# Tuning a helical minibinder against an Archangiaceae DUF4240 protein

The target, a DUF4240 domain-containing protein from Archangiaceae (possibly one domain of it): MNAEQFWKLIESSRSGFDPDRIDGNMERQREELRRLLLQLPPEEILDFRNHFLERMATAYHWDLWGAAYLIAGGCSDDGFADFRSWLISMGRGVFEAAMSDAESLVEAADAPGVEDVFFEEFQYVPAEVYEELTGQELPEYAGPSPEEPAGERWNEDEGNLQRRFPRLWARYGRG

The starting minibinder, 80 residues long: MELTYDEARRIVRELRRQARRADQAAGPSGEPSPEYRRLRRAHELASLGARTPARRAELRRLLRESSYPEVRALADRLPR

Structure prediction before any mutation:
């Protein structure tokens, strides 16, 4: 499985996304990803997991964590993992836009039909399917696992956050 | 006996909601609270379907230990 195939599966999992719904889109997307992965041989499910975790590692960036922190009113390292899982679930376009400019997330996080920016269970779907088909846990991930986020660390001072993330602060910042 | 798909799905949705609630005050330097750690492990077990009696027992224990009444109530939805 290459990167184009990976993103095609992510985007196919959004086929039932309804911008007029206030909730249920994330559940529908998780169910569709599960259905798509159940049709793959176990080796391709493993490749999908590796592509997913590679994107998780790529998105481990202080700018994106700052966006998550402002949107959610706080965000631990583990919460930031769930935010990055959500970011991948939004598809290639949203993911690449956020990697280029974290402030693009001011629009994506508030887009019609988006009910949350933390999608922890989405990242578990490959493991769920693999265990169902094989009776065994996924092999341990051996790819990139950075110890620290890329980019420049922000601090929680409100003036710093406002200067660094002016559009996110204007929408999500505490007065 | 395994969780049904619908049972796991309901538990997973509620655990996602409560884990976010437990994390709201945290920042990059913060240690995860015991409640957040509990909810994450429960979320993982439920997402995988809690396929063995041992995993179901662990899931039930984690749910009953929660400081959130909504999460404790989920323990009553698990098959015996």
């Amino acid at each position: 499985m290459n990167a184009e195939q990976f993103w095609k599966l992510i985007e196919s999992s959004r086929s039932g996304f309804d911008p007029d719904r206030i909730d249920g889109n994330m559940e529908r997307q998780r169910e569709e990803l599960r259905r798509l992965l159940l049709q793959l041989p176990p080796e391709e499910i493993l490749d999908f997991r590796n592509h997913f975790l590679e994107r998780m590692a790529t998105a481990y960036h202080w700018d994106l964590w700052g966006a998550a922190y402002l949107i959610a009113g706080g965000c631990s390292d583990d919460g930031f993992a769930d935010f990055r899982s959500w970011l991948i679930s939004m598809g290639r376009g949203v993911f690449e836009a956020a990697m280029s400019d974290a402030e693009s997330l001011v629009e994506a996080a508030d887009a019609p039909g988006v009910e949350d920016v933390f999608f922890e269970e989405f990242q578990y779907v490959p493991a769920e399917v693999y265990e169902e088909l094989t009776g065994q846990e996924l092999p341990e991930y051996a790819g990139p696992s950075p110890e620290e986020p890329a980019g420049e660390r922000w601090n929680e001072d409100e003036g710093n956050l406002q200067r660094r993330f002016p559009r996110l602060w204007a929408r999500y910042g505490r007065g | 006996m395994e969780l049904t798909y619908d049972e796991a799905r309901r538990i997973v949705r509620e655990l996602r909601r409560q884990a976010r609630r437990a994390d709201q005050a945290a920042g990059p330097s913060g240690e995860p609270s015991p409640e957040y750690r509990r909810l994450r492990r429960a979320h993982e077990l439920a997402s995988l379907g809690a396929r063995t009696p041992a995993r179901r027992a662990e899931l039930r224990r984690l749910l009953r230990e929660s400081s959130y009444p909504e999460v404790r109530a989920l323990a009553d939805r698990l098959p015996r």

The site on the target was strongly acidic, lined by Glu27, Asp78, Asp82, Asp116, Glu120, Glu121, Glu131 and Glu137. Among these charges lay the aromatic rings of Phe118 and Tyr124, with a loop from Gly73 to Ser76 at one side. The binder faced this surface with three helices and their connecting loops.

Nothing here was measured in an experiment: every structure and binding outcome is a computed prediction.

## Trial 1: Tyr5→Phe

Tyr5→Phe, in the binder's first helix, was predicted to weaken binding. Tyr5 had no stable contact with the target, yet removing its hydroxyl left the binder without a reliable bound position. The contacts did not explain this, and the starting design was kept.

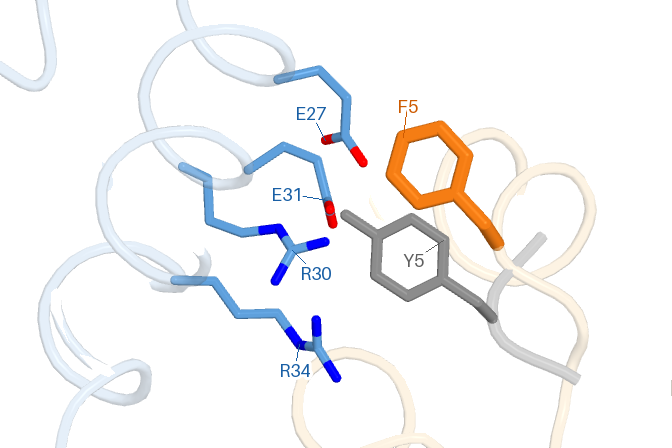
Tyr5→Phe, with the old side chain in gray, the new one in orange, and target Glu27, Arg30, Glu31 and Arg34 in blue. In every panel, a dashed line is a polar contact in that particular model; the discussion ignores those that don't recur across predictions.

## Trial 2: His43→Trp

His43→Trp, in the second helix, was predicted to impair binding severely and was dropped. The histidine had rested against target Glu120 and Glu121, whereas the tryptophan variant could not be placed with confidence. The larger indole ring probably needed more room than this spot offered.

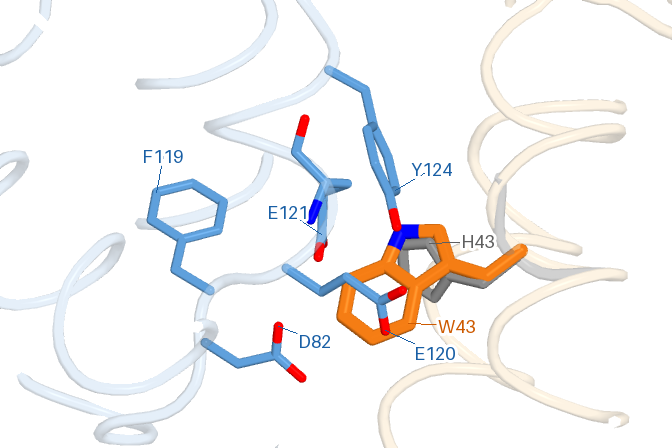
His43→Trp laid onto the earlier pose, near target Glu120, Glu121 and Tyr124.

## Trial 3: Glu44→Leu

The change Glu44→Leu was predicted to weaken binding, so glutamate stayed. From the second helix it had lain against target Tyr124, and with leucine no convincing complex emerged. Leucine can be a good partner for an aromatic ring, but here its branched shape or lack of charge may have suited the position poorly.

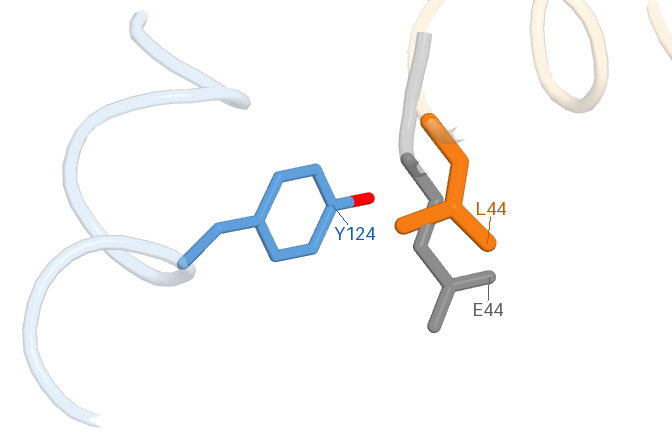
Glu44→Leu beside target Tyr124.

## Trial 4: Arg13→Met

Arg13→Met, in the first helix, was predicted to impair binding and was set aside. The arginine had only grazed target Glu27, but the binder's placement became uncertain without it. Methionine keeps a long, flexible chain while losing the charge, which suggests that attraction to the acidic surface mattered even without close contact.

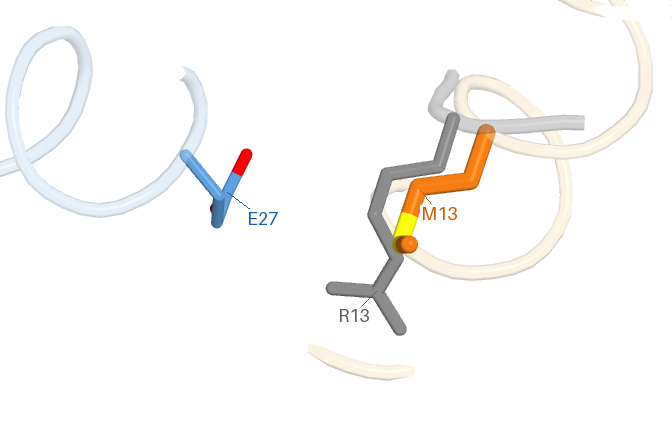
Arg13→Met beside target Glu27.

## Trial 5: Ala26→Pro

At the end of the first helix, Ala26→Pro was predicted to weaken binding greatly. Ala26 had touched target Ser76 and shared a backbone hydrogen bond with target Cys75. Proline has no amide hydrogen and restricts the backbone, so it may have distorted this helix end. The variant had no dependable bound arrangement and was discarded.

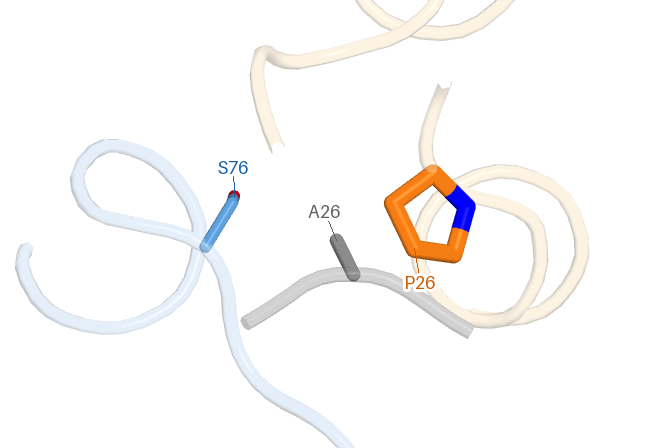
Ala26→Pro laid onto the earlier pose, next to target Ser76.

## Trial 6: Arg40→Leu

Arg40→Leu was predicted to impair binding sharply and was not kept. This second-helix arginine had pressed against target Asp78 and Glu120 and formed salt bridges with Asp82 and Glu120. With leucine, the complex could not be modelled confidently. A short hydrocarbon side chain would leave that cluster of carboxylates without its counter-charge, a likely reason for the loss.

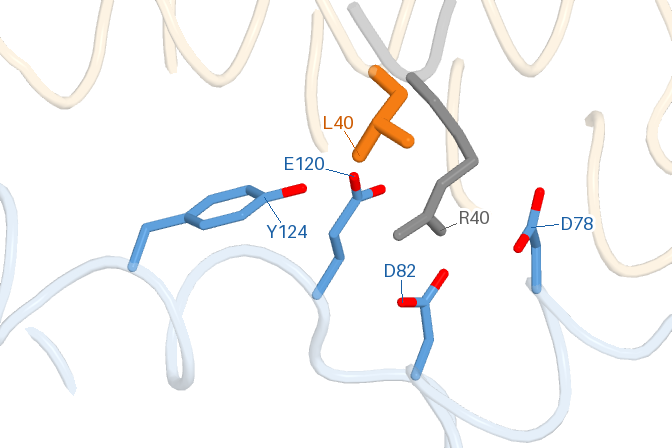
Arg40→Leu laid onto the earlier pose, among target Asp78, Asp82, Glu120 and Tyr124.

## Trial 7: Arg16→Asn

In the first helix, Arg16→Asn was predicted to weaken binding by a wide margin. Arg16 had formed a salt bridge with target Glu121, and the variant found no clear position on the target. Asparagine can donate hydrogen bonds, but it presumably lacked the reach and charge needed here. Arginine stayed.

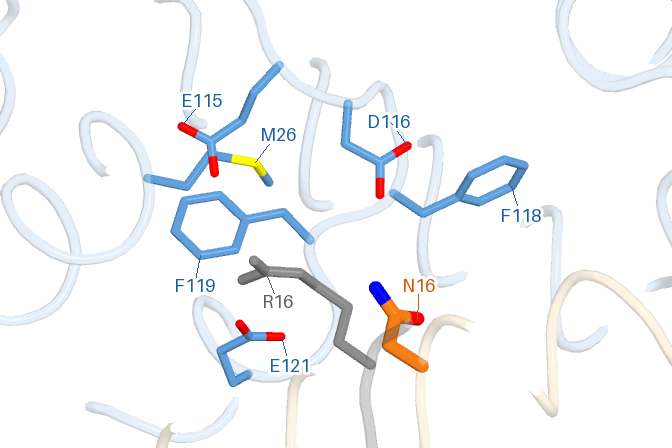
Arg16→Asn with target Asp116, Phe118, Phe119 and Glu121.

## Trial 8: Arg55→Tyr

Arg55→Tyr, in the third helix, was predicted to impair binding heavily. The arginine had paired with target Glu131 and Glu137, and no trustworthy complex formed after the change. Neutral tyrosine cannot make salt bridges, so this end of the interface probably lost an anchor. The starting sequence remained the best design so far.

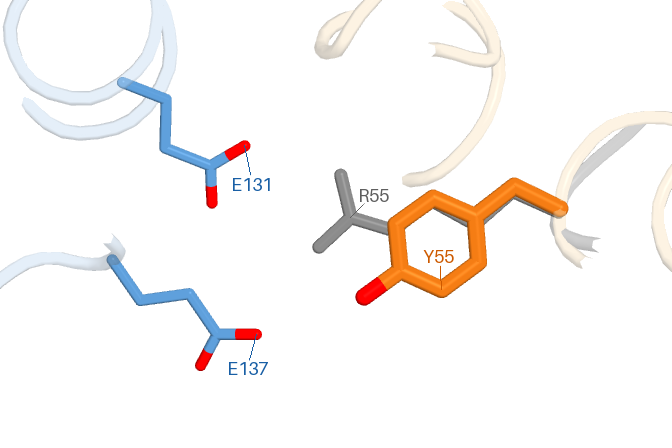
Arg55→Tyr laid onto the earlier pose, facing target Glu131 and Glu137.

## Trial 9: Pro32→Ser and Ala46→Leu

Together, Pro32→Ser and Ala46→Leu were predicted to strengthen binding greatly, and both were carried forward. In the loop after the first helix, Pro32 had only brushed target Asp78, while serine made a hydrogen bond to target Ser76. Position 46, in the second helix, had no lasting target contact with either side chain. Elsewhere, binder Arg40 gained a salt bridge to target Asp78, and binder Ala26 lost its backbone bond to Cys75.

Serine may have let the loop settle against the target, and leucine may have improved packing within the binder. Neither was tested alone, so the credit could not be assigned.

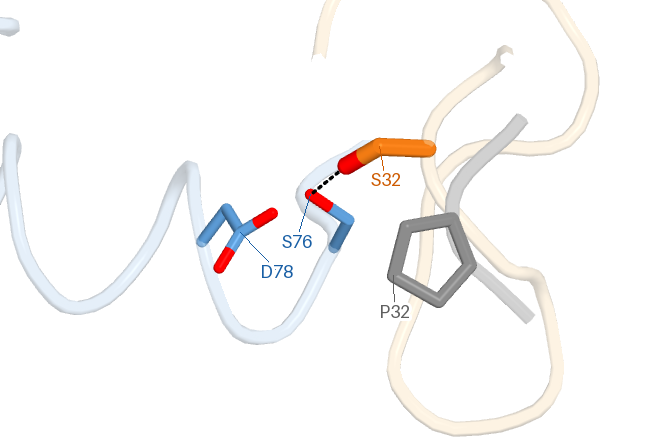
Pro32→Ser near target Ser76 and Asp78.

## Trial 10: Arg13→Tyr and Glu44→Val

The pair Arg13→Tyr and Glu44→Val was predicted to weaken binding severely and was rejected. By now binder Arg13 formed salt bridges with target Glu27 and Glu121, while Glu44 still leaned on target Tyr124. The double variant could not be positioned reliably. Either the lost positive charge or valine's poor fit to a helix could have been responsible, and each position had already responded badly to a single change.

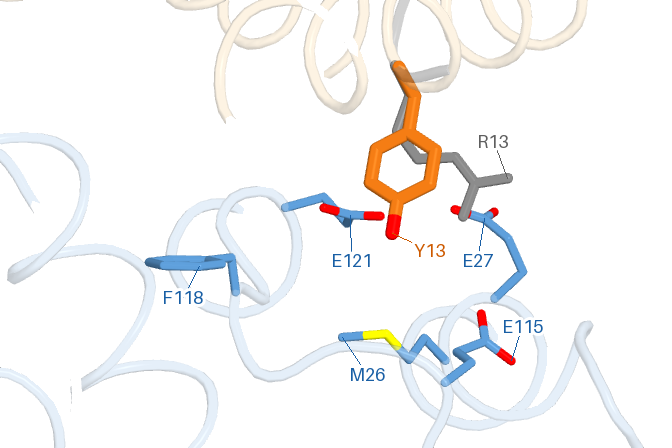
Arg13→Tyr laid onto the earlier pose, near target Glu27, Phe118 and Glu121.

## Trial 11: Glu31→Pro

Glu31→Pro, in the binder's first loop, was predicted to improve binding and joined the best design so far. The glutamate had made no persistent contact, whereas proline lightly touched target Ser76 and Asp77. Binder Asp23 recovered a hydrogen bond to Ser76 seen in the starting design, and binder Ser47 came against target Glu128. Proline may have steadied the loop, and removing a negative charge near an acidic surface may also have helped.

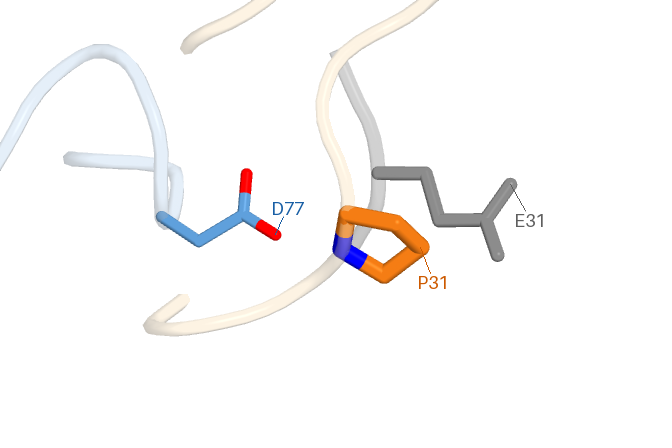
Binder Glu31→Pro beside target Asp77.

## Trial 12: Arg10→His

Arg10→His was predicted to leave binding essentially unchanged and was not adopted. This first-helix arginine had only skimmed target Glu27 and Glu31. Histidine sat more closely against Glu27, while binder Asp23 lost its hydrogen bond to target Ser76. Position 10 seemed peripheral enough to do without a full positive charge.

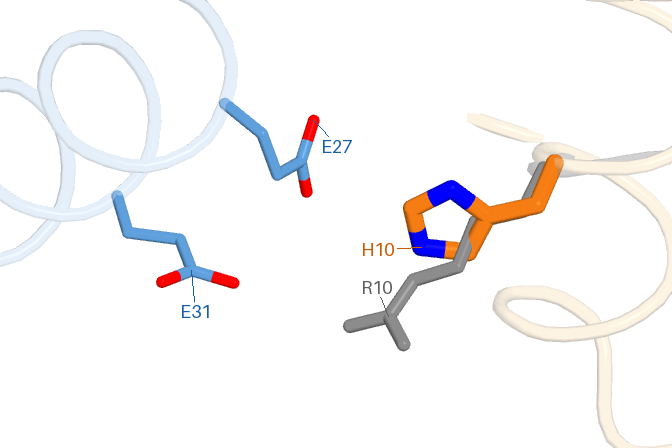
Arg10→His near target Glu27 and Glu31.

## Trial 13: Gly27→Arg

At the start of the first loop, Gly27→Arg was predicted to strengthen binding and was kept. Glycine had scarcely reached target Cys75, while arginine lay against target Gly73. Binder Gln24 gained a hydrogen bond to the backbone of target Gly74, and binder Pro28 now touched Gly74 and shared a backbone hydrogen bond with Cys75.

In exchange, binder Arg13 lost its salt bridge to Glu121, Asp23 its bond to Ser76, and Pro28 its contact with target Tyr69. The benefit plausibly came from a closer fit along the target's loop backbone, perhaps aided by the added charge.

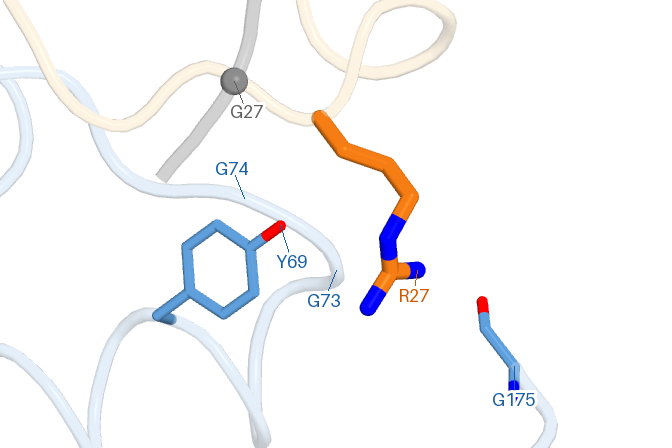
Gly27→Arg with the old binder laid onto the new pose, near target Tyr69, Gly73 and Gly74.

## Trial 14: Glu44→Pro

Glu44→Pro was predicted to impair binding greatly and was discarded. Proline still touched target Tyr124, but binder His43 lost contact with target Glu121, and binder Leu48 shifted from target Ala127 to Glu131. Proline interrupts a helix's backbone hydrogen bonds, so it probably disturbed the second helix and displaced its neighbours.

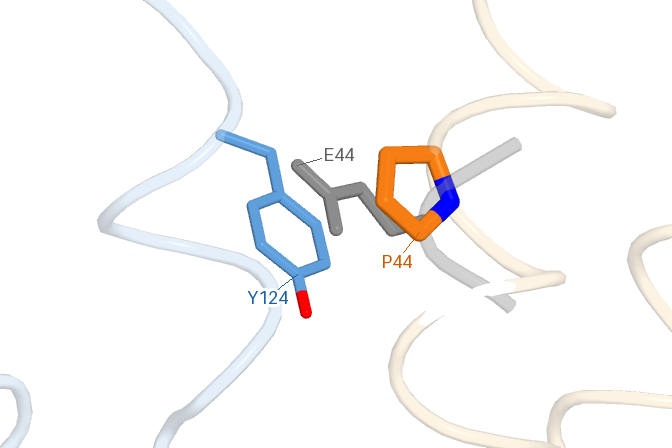
Glu44→Pro beside target Tyr124.

## Trial 15: Ser29→Arg and Gly30→Ala

Combining Ser29→Arg with Gly30→Ala in the first loop was predicted to weaken binding sharply, and neither was retained. Ser29 had nestled against target Tyr69, Trp154 and Glu156, hydrogen bonding to the last. Arginine lost that bond and the Trp154 contact. Gly30 had made a backbone hydrogen bond with target Asp77, whereas alanine merely grazed Ser76.

Binder Arg27 and Pro28 also lost contacts with the target's loop. Salt bridges gained from binder Asp6 to target Arg30 and from binder Arg13 to target Glu121 did not compensate. The turn seemed to need small residues, although the two changes could not be separated.

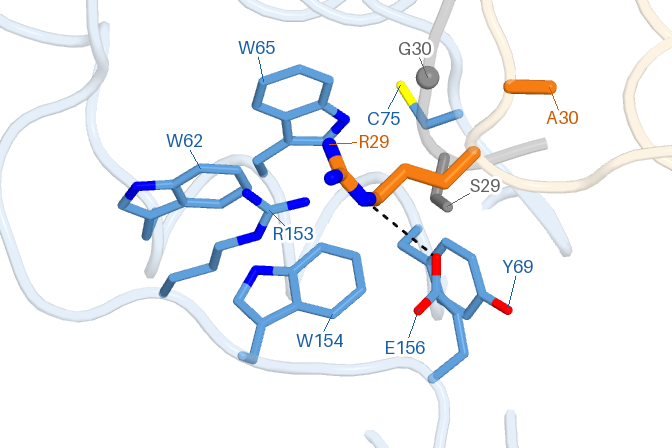
Ser29→Arg and Gly30→Ala near target Tyr69, Cys75, Trp154 and Glu156.

## Trial 16: His43→Gly

His43→Gly was predicted to improve binding and was carried forward. Histidine had rested on target Glu121, while glycine only just met Tyr124. With the ring gone, binder Arg9 and Arg13 both gained salt bridges to Glu121, although binder Arg27 and Arg40 lost their packing against target Gly73 and Glu120, respectively.

Glycine usually destabilizes a helix, but here it probably cleared the way for better partners to reach Glu121. That reading also fits the poor result with bulky tryptophan.

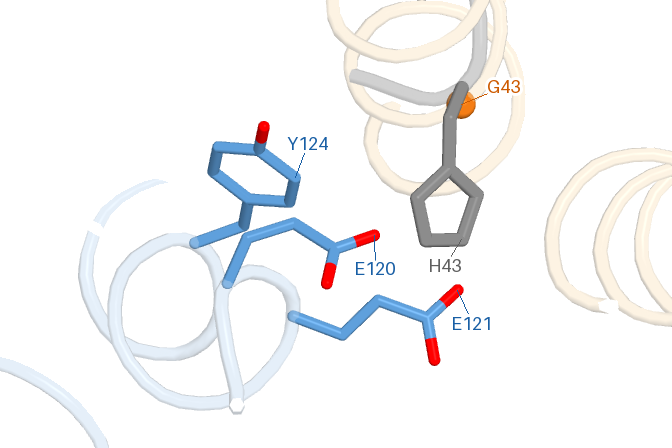
His43→Gly near target Glu120, Glu121 and Tyr124.

## Trial 17: Arg51→Ala

With Arg51→Ala, predicted binding stayed about the same, so arginine was retained. From the loop after the second helix, it had touched target Glu131 and Glu132 and formed a salt bridge with Glu131. Alanine made no steady contact, while binder Arg27 returned to target Gly73. The bridge may have been dispensable because binder Arg55 also paired with Glu131.

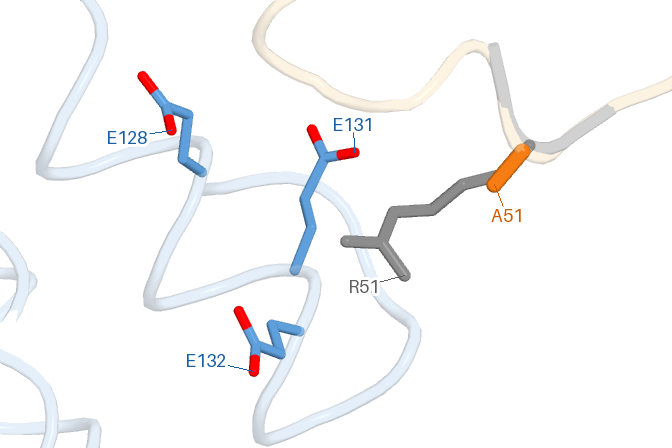
Arg51→Ala near target Glu128, Glu131 and Glu132.

## Trial 18: Pro31→Glu and Glu44→Pro

Pro31→Glu together with Glu44→Pro was predicted to impair binding severely, and both were dropped. Binder Pro31 had lightly touched target Ser76 and Asp77, and Glu44 had lain against Tyr124. The variant gave no credible complex. It reversed a favorable loop change and repeated a damaging helix change, so both likely contributed.

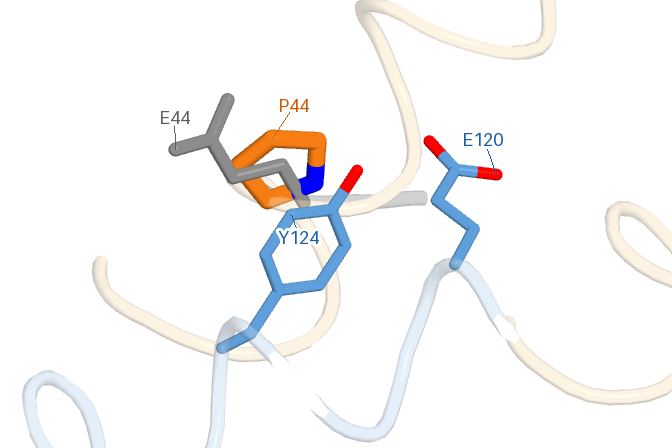
Glu44→Pro near target Glu120 and Tyr124.

## The final design

The overall best came from trial 16 and carried Gly27→Arg, Glu31→Pro, Pro32→Ser, His43→Gly and Ala46→Leu. Together these changes were predicted to strengthen binding greatly over the start, with a confidently modelled interface.

Final sequence: MELTYDEARRIVRELRRQARRADQAARPSGPSSPEYRRLRRAGELLSLGARTPARRAELRRLLRESSYPEVRALADRLPR

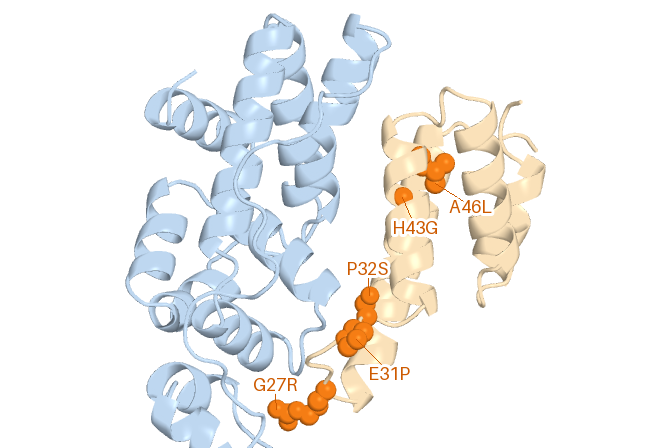
The whole final complex, with the target in pale blue, the binder in pale orange and the side chains that differ from the start as orange spheres.

## What this target wants from a binder

The predictions favored long, positively charged side chains facing the acidic surface. In the final model, binder Arg13 paired with target Glu27 and Glu121, Arg16 with Glu120, Arg40 with Asp78 and Asp82, and Arg55 with Glu131 and Glu137. A neutral replacement at each was predicted to weaken binding. Binder Arg9, Arg17 and Arg20 also formed salt bridges but were never varied, while Arg10 and Arg51 tolerated the replacements tried.

They also favored a closely fitted first loop, with arginine at 27 and proline at 31. Binder Gln24, Pro28 and Gly30 hydrogen bonded to the target's backbone between Ala72 and Asp77, and the small, polar Ser29 and Ser32 bonded to target Glu156 and Asp78. In the second helix, the preferred residues were glycine at 43, leaving room around target Glu121, and glutamate at 44, against target Tyr124.

The predictions argued against bulk at binder position 43, enlarging 29 and 30 together, leucine at 44, phenylalanine at 5, and proline at the helical positions 26 and 44.